# Mutating a minibinder against a DUF370 protein

The surface this binder covers centres on an exposed strand of the target, flanked by helices that mix hydrophobic and charged side chains. The target is a DUF370 domain-containing protein from Eubacteriales. The 75-residue binder pairs its first strand with the exposed one, while its second strand and second helix reach the surrounding surface.

Target sequence: MYVHIGQDYMLPVRDIVSVFDLDTATWSKHTRSLIARLSDEGRVVTACEDLPKSAVLCDGALGEILYISQLSPAVLARRIQNGTTGL

Starting binder: DDDGYVDFIIKGKNGKWAQFTASAEDDDDEEYFAILKKYFSDTFSDEIAEFHAENAVSYLKENGISAKEFLKQFQ

This is the structural model for those sequences.
Amino acid sequence: MYVHIGQDYMLPVRDIVSVFDLDTATWSKHTRSLIARLSDEGRVVTACEDLPKSAVLCDGALGEILYISQLSPAVLARRIQNGTTGL
Amino acid sequence: DDDGYVDFIIKGKNGKWAQFTASAEDDDDEEYFAILKKYFSDTFSDEIAEFHAENAVSYLKENGISAKEFLKQFQ
């Protein structure tokens, strides 16, 4: 089961562990530290062509990957919880 | 669709998800953190479990919600 998060990125739902808002979740130092670490490790993937709104944290076979999406957390939550492929 | 007040969506056990808002204040309550981290460590790596727990603690303390009540969302 896969979720489309922007551009050509389809993510398996079982790999998705969290989604967070890039404007408000970054109020937390814990969120900023996570983003900085993953960026330093080359684990951030840009999956948007417009204003970034959310980050999708995955933990699968390649370890932790953070995908940046133009979709809101609410939209992604619906897709994840409904099991919709987004295609 | 909610009214756009969702800042975090996190996975728990049984394919269930919890939603909550970001807090500008960092709360380091050790008891809340230990309960939440233990719960998330059953499913996730220690680093992810800590990330979920740290952000959730701040939300729970700000809104007066117990860790037990929060975890009911995953049942």

All structures and binding outcomes here are computed rather than measured. Each step mutates the baseline, meaning the best design so far, and mutations carry forward only where stated. Residues belong to the binder unless labelled as the target's.

## Step 1: Aspartate in place of Phe8 and Gln19, threonine in place of Trp17

Q: Would this variant be expected to bind less well than the starting design?

A: Yes, far weaker binding is predicted, and no reliable bound arrangement emerges. In the baseline, Phe8 rests against target Phe20 and Ala25, and Trp17 covers target Ile16, Val17, Ile80 and Gln81. Losing both rings probably strips away essential hydrophobic contact.

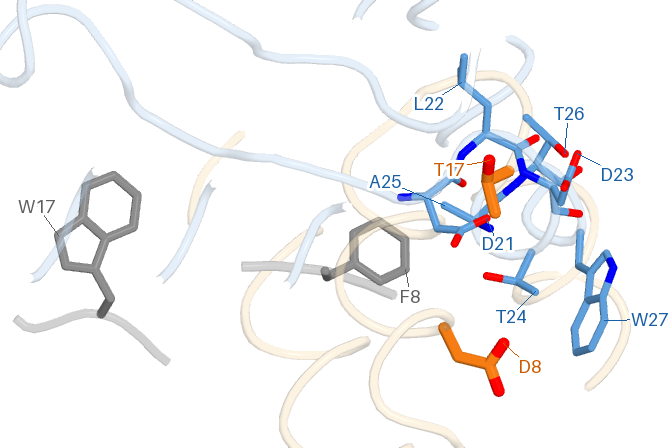
Threonine in place of Trp17 and aspartate in place of Phe8, with old side chains gray, new ones orange, and target residues Asp21 through Trp27 blue. In every panel, a dashed line is a polar contact in that particular model; only those that persist from model to model count as bonds in the text.

## Step 2: Leucine in place of Ile9, glutamate in place of Gln19

Q: Is the binder improved by these mutations?

A: It appears so; predicted binding strengthens, and both join the baseline. On the first strand, Leu9 keeps the backbone pairing with target Val19 and trades contact with target Pro73 for Ile80. On the second, Glu19 hydrogen-bonds to target Gln81, which glutamine only grazed. Either could supply the gain.

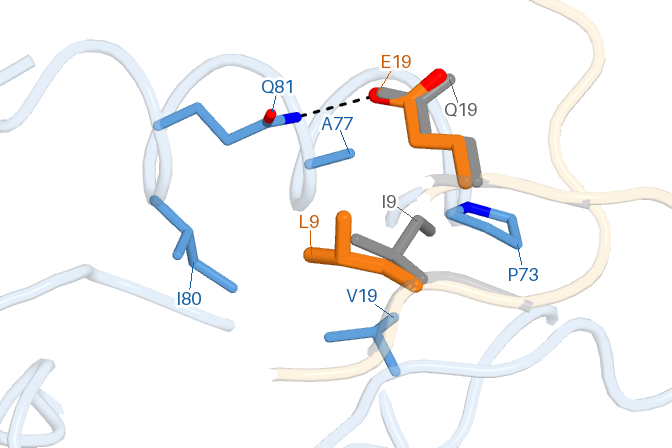
Leucine in place of Ile9 and glutamate in place of Gln19, with target Val19, Ile80 and Gln81.

## Step 3: Glutamine in place of Phe8, asparagine in place of Lys11

Q: Does this variant still hold onto the target as well as before?

A: No, its predicted hold is far weaker, with no dependable placement. Glutamine is a polar substitute for the ring against target Phe20, and asparagine is probably too short for lysine's hydrogen bonds to the backbone of target Arg14 and Ile16.

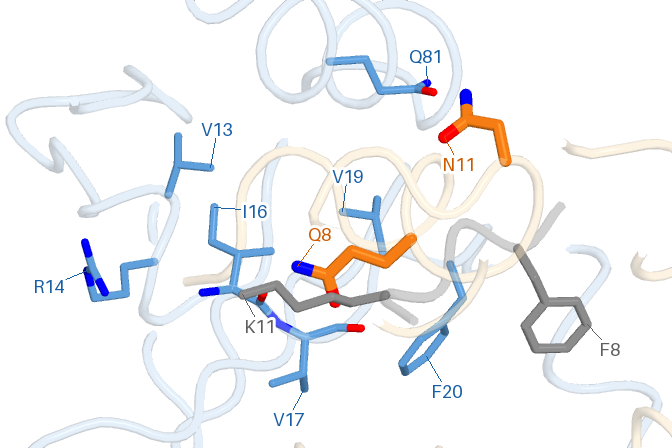
Asparagine in place of Lys11 and glutamine in place of Phe8, with target Arg14, Ile16 and Phe20.

## Step 4: Aspartate in place of Glu47

Q: Does this mutation render the binder less effective?

A: Yes, it is predicted to be less effective. Glu47, on the second helix, lies against target Arg37 and forms a salt bridge with it. Aspartate, one carbon shorter, loses both interactions yet stays near the negative target Glu64, presumably still repelled by it.

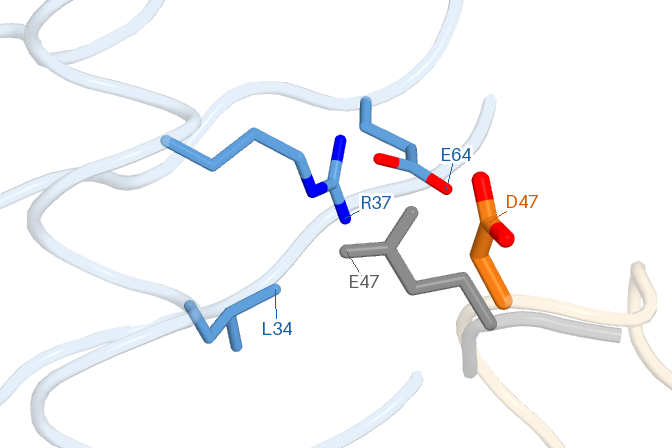
Aspartate in place of Glu47, with target Leu34, Arg37 and Glu64.

## Step 5: Leucine in place of Ile10 and Glu47, valine in place of Ala24

Q: Would these mutations disrupt binding?

A: No, modelled binding looks undisturbed, and the baseline stands. Leu47 exchanges the salt bridge for packing against target Leu34, Arg37 and Glu64. Position 10 still hardly meets the target, and position 24 still touches target Trp27. The mutations may be neutral or may cancel out.

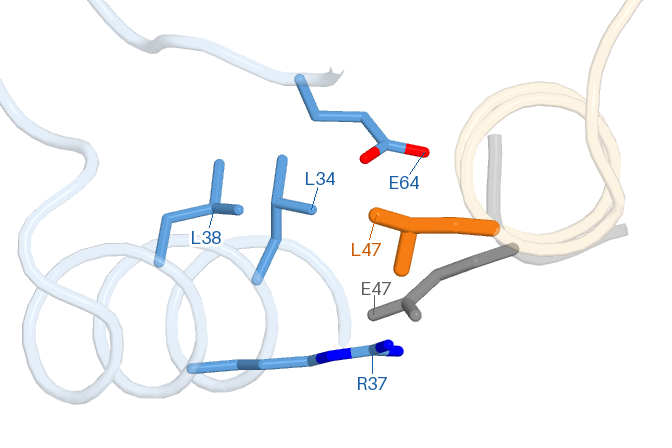
Leucine in place of Glu47, with target Leu34, Arg37, Leu38 and Glu64.

## Step 6: Leucine in place of Phe8, aspartate in place of Leu9, tyrosine in place of Phe51

Q: True or false: these mutations would cost some binding.

A: True; much predicted binding is lost, and the binder shifts. Asp9 keeps its backbone pairing but abandons packing with target Val19, Ala77 and Ile80, a patch likely hostile to charge. Leu8 loses target Ala25. Tyr51 adds a hydrogen bond to target Thr31, but its own effect is unknown.

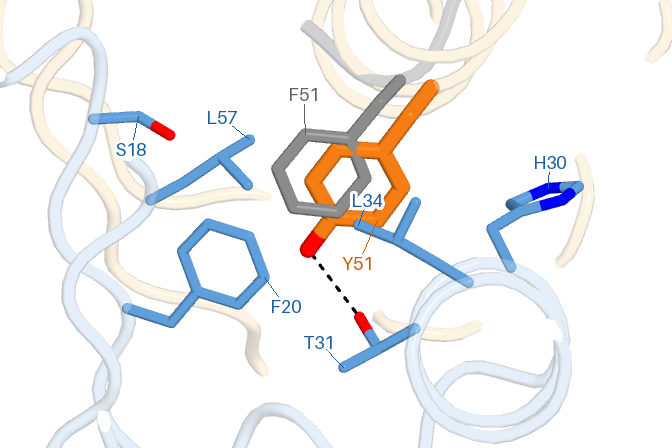
Tyrosine in place of Phe51, with target Phe20, His30, Thr31 and Leu34.

## Step 7: Methionine in place of Leu9, aspartate in place of Lys11, histidine in place of Ser45

Q: Would this variant be expected to bind better than the baseline?

A: No, far weaker binding is expected. Met9 retains leucine's contacts, and His45 hydrogen-bonds to target Asp59 instead of target Glu64. Asp11 is the likeliest culprit: it loses the bonds to the backbone of target Arg14 and Ile16, whose carbonyls need a hydrogen donor.

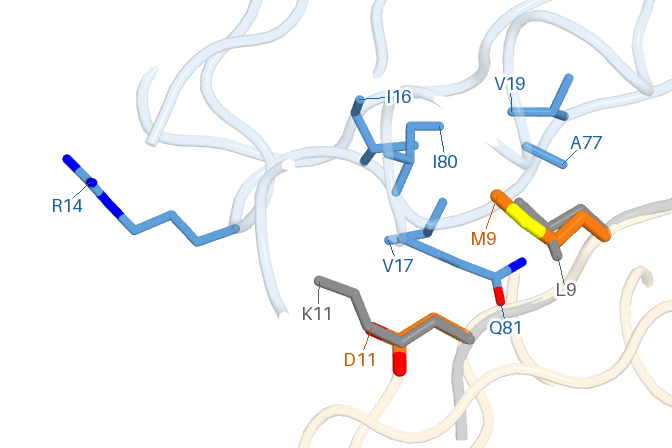
Methionine in place of Leu9 and aspartate in place of Lys11, with target Arg14, Ile16 and Val19.

## Step 8: Leucine in place of Glu47

Q: Is the binder improved by this mutation alone?

A: It appears so; computed binding strengthens, and Leu47 joins the baseline. Leucine reaches target Leu34, still lies against target Arg37, and removes a negative charge beside target Glu64. Those benefits apparently outweigh the salt bridge, suggesting that the accompanying mutations masked them in step 5.

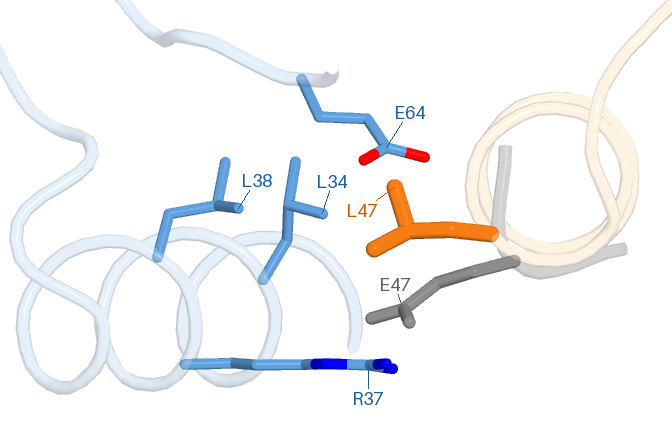
Leucine in place of Glu47, with target Leu34, Arg37, Leu38 and Glu64.

## Step 9: Glutamate in place of Asp26, lysine in place of Ser45, valine in place of Ile48

Q: Does this variant hold on as well as the baseline?

A: No, it is predicted to hold far less well. Lys45 and Val48 both lose contact with target Glu64. However, Lys45 gains a salt bridge to target Asp59 and Glu26 bonds to the backbone of target Lys29, so the contacts explain the large drop poorly.

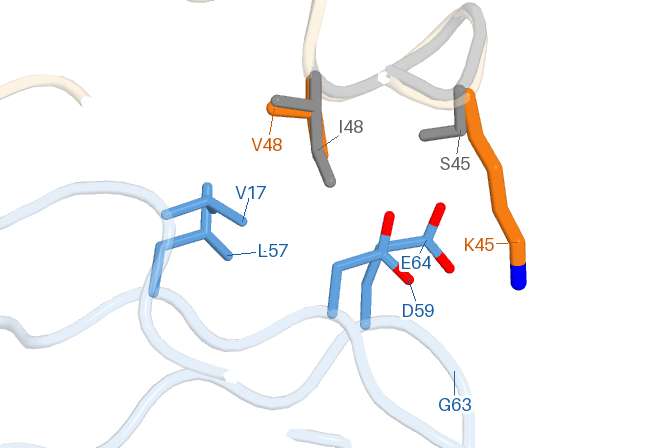
Valine in place of Ile48 and lysine in place of Ser45, with target Val17, Asp59 and Glu64.

## Step 10: Methionine in place of Leu9, tyrosine in place of Asp26, valine in place of Leu47

Q: Do these mutations render the binder more effective?

A: No, it is predicted to be far less effective. Met9 preserves its position's packing, but the shorter Val47 scarcely reaches target Leu34 and Arg37. Tyr26 leaves target Lys29, and nearby Asp28 loses its bonds to target Lys29 and His30. Both helix and loop may contribute.

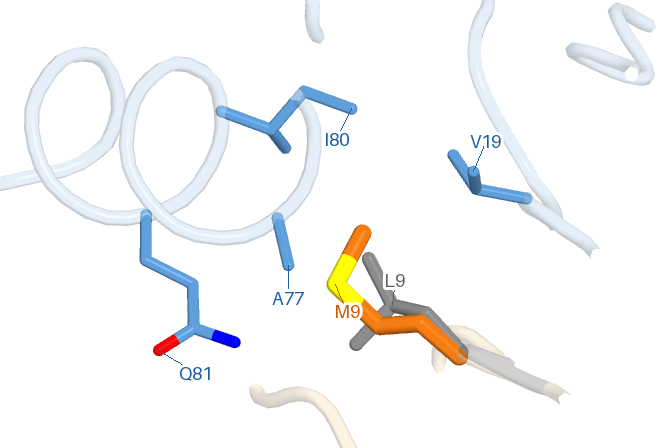
Methionine in place of Leu9, with target Val19, Ala77, Ile80 and Gln81.

## Step 11: Phenylalanine in place of Trp17 and Ala22

Q: Would this pair disrupt binding?

A: Yes, modelled binding is severely disrupted. The smaller ring at 17 keeps target Ile16 and Ile80 but loses target Val17 and Gln81. Phe22 adds contact with target Ser28, yet Asp26 and Asp28 each lose a contact, perhaps because its bulk disturbs their loop.

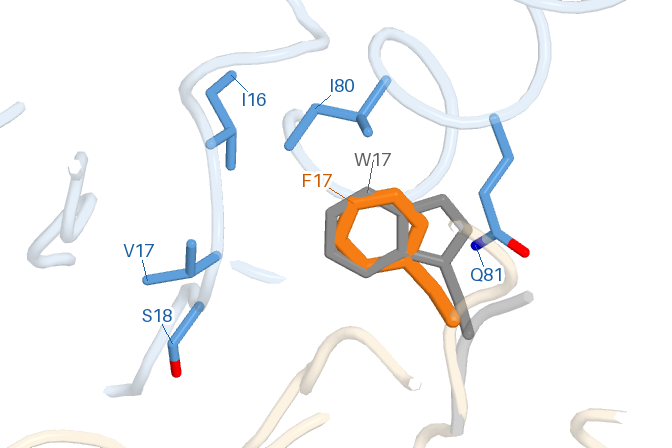
Phenylalanine in place of Trp17, with target Ile16, Val17, Ile80 and Gln81.

## Step 12: Tyrosine in place of Glu19

Q: True or false: this mutation would cost some binding.

A: True, and the predicted loss is large. Tyrosine gives up the hydrogen bond to target Gln81 and merely brushes target Pro73, Ala74 and Ala77. Asp7, Phe8 and Ala22 also lose contacts, suggesting that Glu19 helps seat the wider interface.

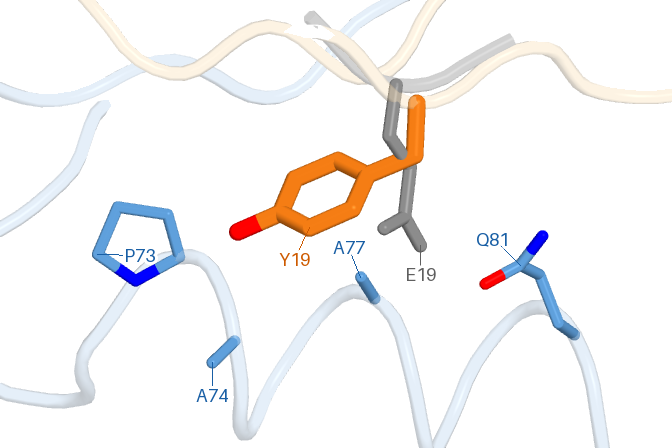
Tyrosine in place of Glu19, with target Pro73, Ala74, Ala77 and Gln81.

## Step 13: Alanine in place of Val6, leucine in place of Glu54

Q: Would this variant be expected to bind less well than the baseline?

A: Yes, weaker binding is predicted. Just before the first strand, Ala6 falls short of target Pro73 and Ala74, which valine covered. On the second helix, Leu54 touches target His30 but cannot hydrogen-bond to it. Either loss could matter.

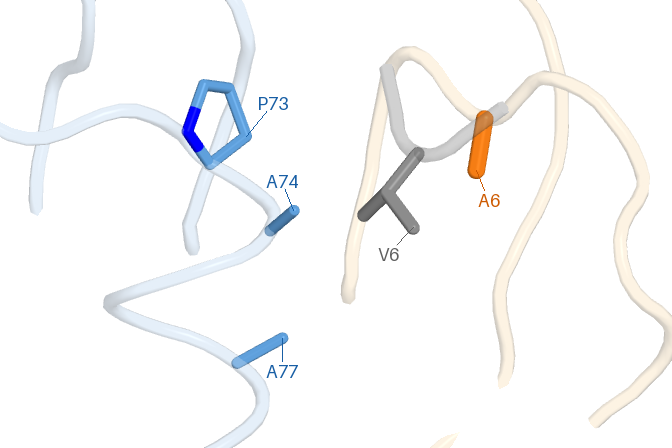
Alanine in place of Val6, with target Pro73, Ala74 and Ala77.

## Step 14: Tyrosine in place of Trp17, valine in place of Ala18, serine in place of Glu54

Q: Is the binder impaired by these mutations?

A: It appears not; predicted binding improves, and all three join the baseline. Tyr17 keeps most of tryptophan's packing and hydrogen-bonds to the backbone of target Val13 and Ile16, presumably through the hydroxyl that phenylalanine lacks. Val18 makes no lasting contact, and Ser54 touches target His30 without bonding. Asp26 also gains a bond to target Ser28. Tyr17 is a plausible cause, but is not tested alone.

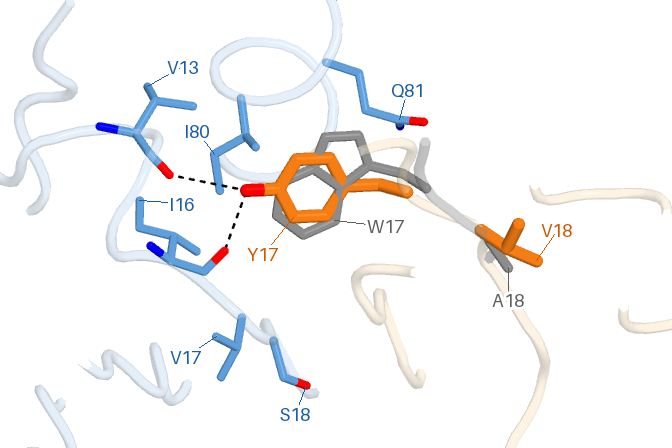
Tyrosine in place of Trp17 and valine in place of Ala18, with target Val13, Ile16 and Ile80.

## Step 15: Proline in place of Asp2 and Asp26, aspartate in place of Leu47

Q: Does this variant still grip the target as well?

A: No, its computed grip is weaker. Pro2 loses a salt bridge to target Arg78, and Pro26 trades hydrogen bonds with target Ser28 and Lys29 for contact with target Trp27. Asp47 forms a salt bridge to target Arg37 but forfeits leucine's packing, probably a poor exchange.

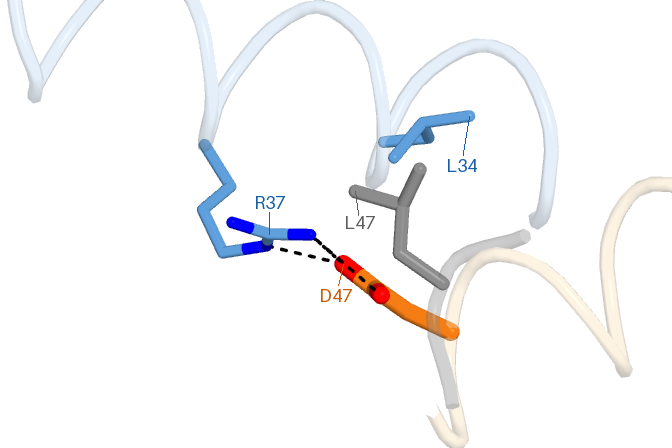
Aspartate in place of Leu47, with target Leu34 and Arg37.

## Step 16: Tyrosine in place of Leu9, phenylalanine in place of Ala22

Q: Do these rings render the binder less effective?

A: Yes, it is expected to be far less effective. Tyr9 stops packing against target Val19 and Ile80 and takes over target Pro73 and Ala74 from Val6, as though too large for leucine's niche. Phe22 swaps target Trp27 for Ala25 and may share the blame.

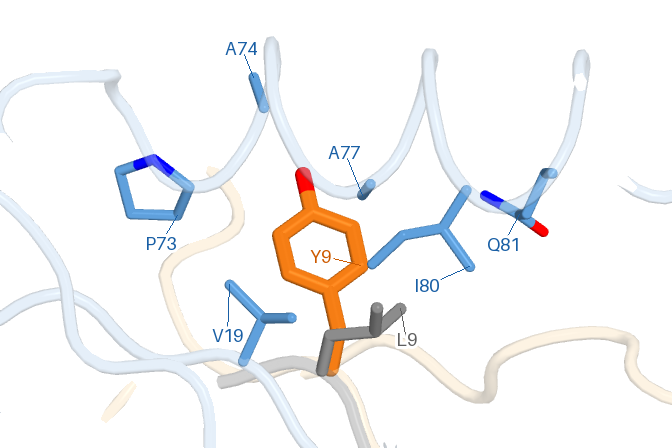
Tyrosine in place of Leu9, with target Val19, Pro73, Ala74 and Ile80.

## Step 17: Aspartate in place of Gly4

Q: Would this mutation disrupt binding?

A: No, predicted binding is about the same, and the baseline keeps glycine. Either residue only skims target Ala74, so this loop position probably contributes little.

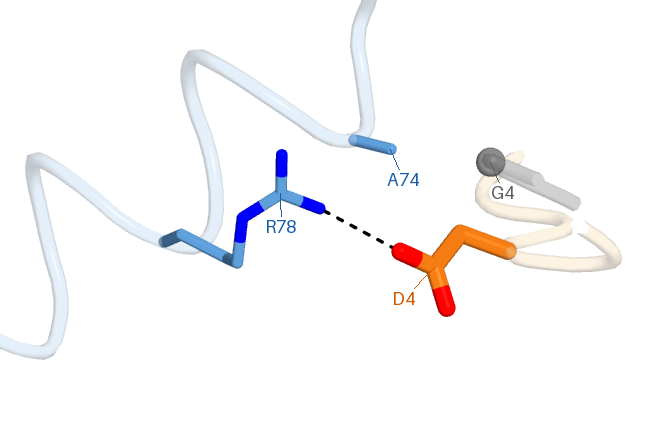
Aspartate in place of Gly4, with target Ala74 and Arg78.

## Step 18: Arginine in place of Leu9, valine in place of Asp26, leucine in place of Asp28

Q: True or false: these mutations would strengthen binding.

A: False; computed binding falls sharply, and the binder moves. Arg9 brings charge to a hydrophobic patch and loses packing with target Val19 and Ile80. Val26 and Leu28 release target Ser28, Lys29 and His30, a polar stretch that likely suits aspartates better.

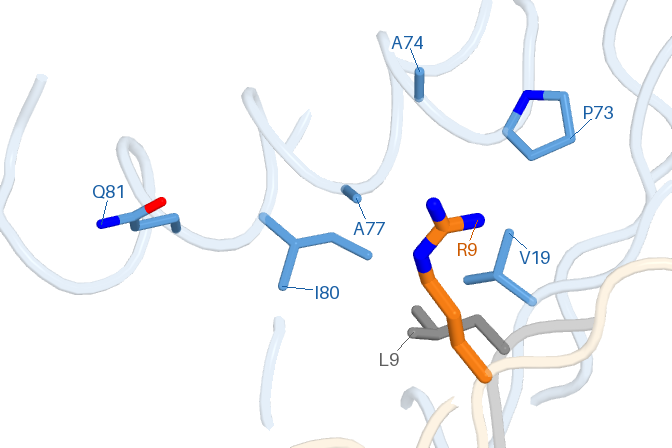
Arginine in place of Leu9, with target Val19, Ala77 and Ile80.

## Step 19: Tyrosine in place of Asp7

Q: Would this variant be expected to bind less well than the baseline?

A: Yes, far weaker binding is expected. Tyrosine removes a like charge near target Asp21 but loses the hydrogen bond to target Thr24. Its ring settles against target Pro73 and Ala77 while Val6 loses target Pro73 and Ala74, suggesting that it displaces a useful neighbour.

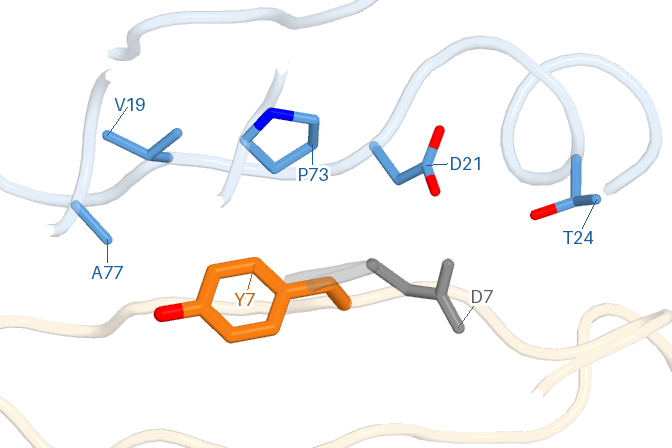
Tyrosine in place of Asp7, with target Asp21, Thr24, Pro73 and Ala77.

## The resulting design

The best design comes from step 14 and is predicted to bind far better than the start. It carries Leu9, Tyr17, Val18, Glu19, Leu47 and Ser54.

Final binder: DDDGYVDFLIKGKNGKYVEFTASAEDDDDEEYFAILKKYFSDTFSDLIAEFHASNAVSYLKENGISAKEFLKQFQ

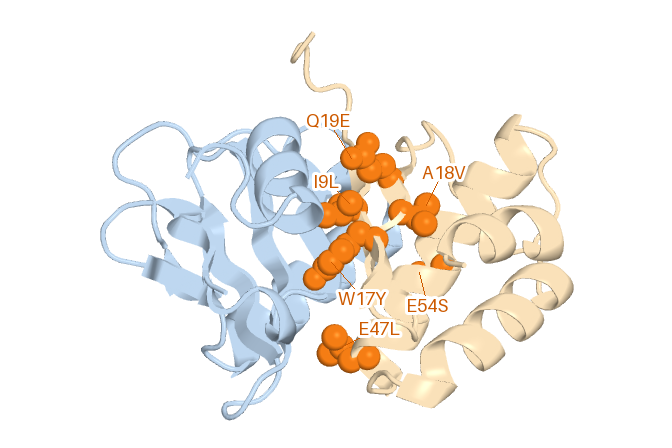
The final complex, with the target pale blue, the binder pale orange, and side chains that differ from the start as orange spheres.

## What this target wants from a binder

The predictions favor a first strand paired with target Val17, Val19 and Asp21. Along it, they favor aspartate at 7 for bonding to target Thr24, phenylalanine at 8 against target Phe20, a medium hydrophobic leucine at 9, and a long hydrogen donor, lysine, at 11.

On the second strand, they favor a ring that also hydrogen-bonds at 17 and glutamate at 19 for target Gln81. On the second helix, leucine suits position 47 better than an acid, while Ile48 and Phe51 supply further packing. In the loops, the favored design has Val6 against target Pro73, a small Ala22, and aspartates at 26 and 28 facing target Ser28 through His30.

Single mutations argue most directly against tyrosine at 7 or 19 and acids at 47. Combined mutations argue more tentatively against charge or a large ring at 9, polar residues at 8, short ones at 11, bulk at 22, and hydrophobic replacements for the loop aspartates.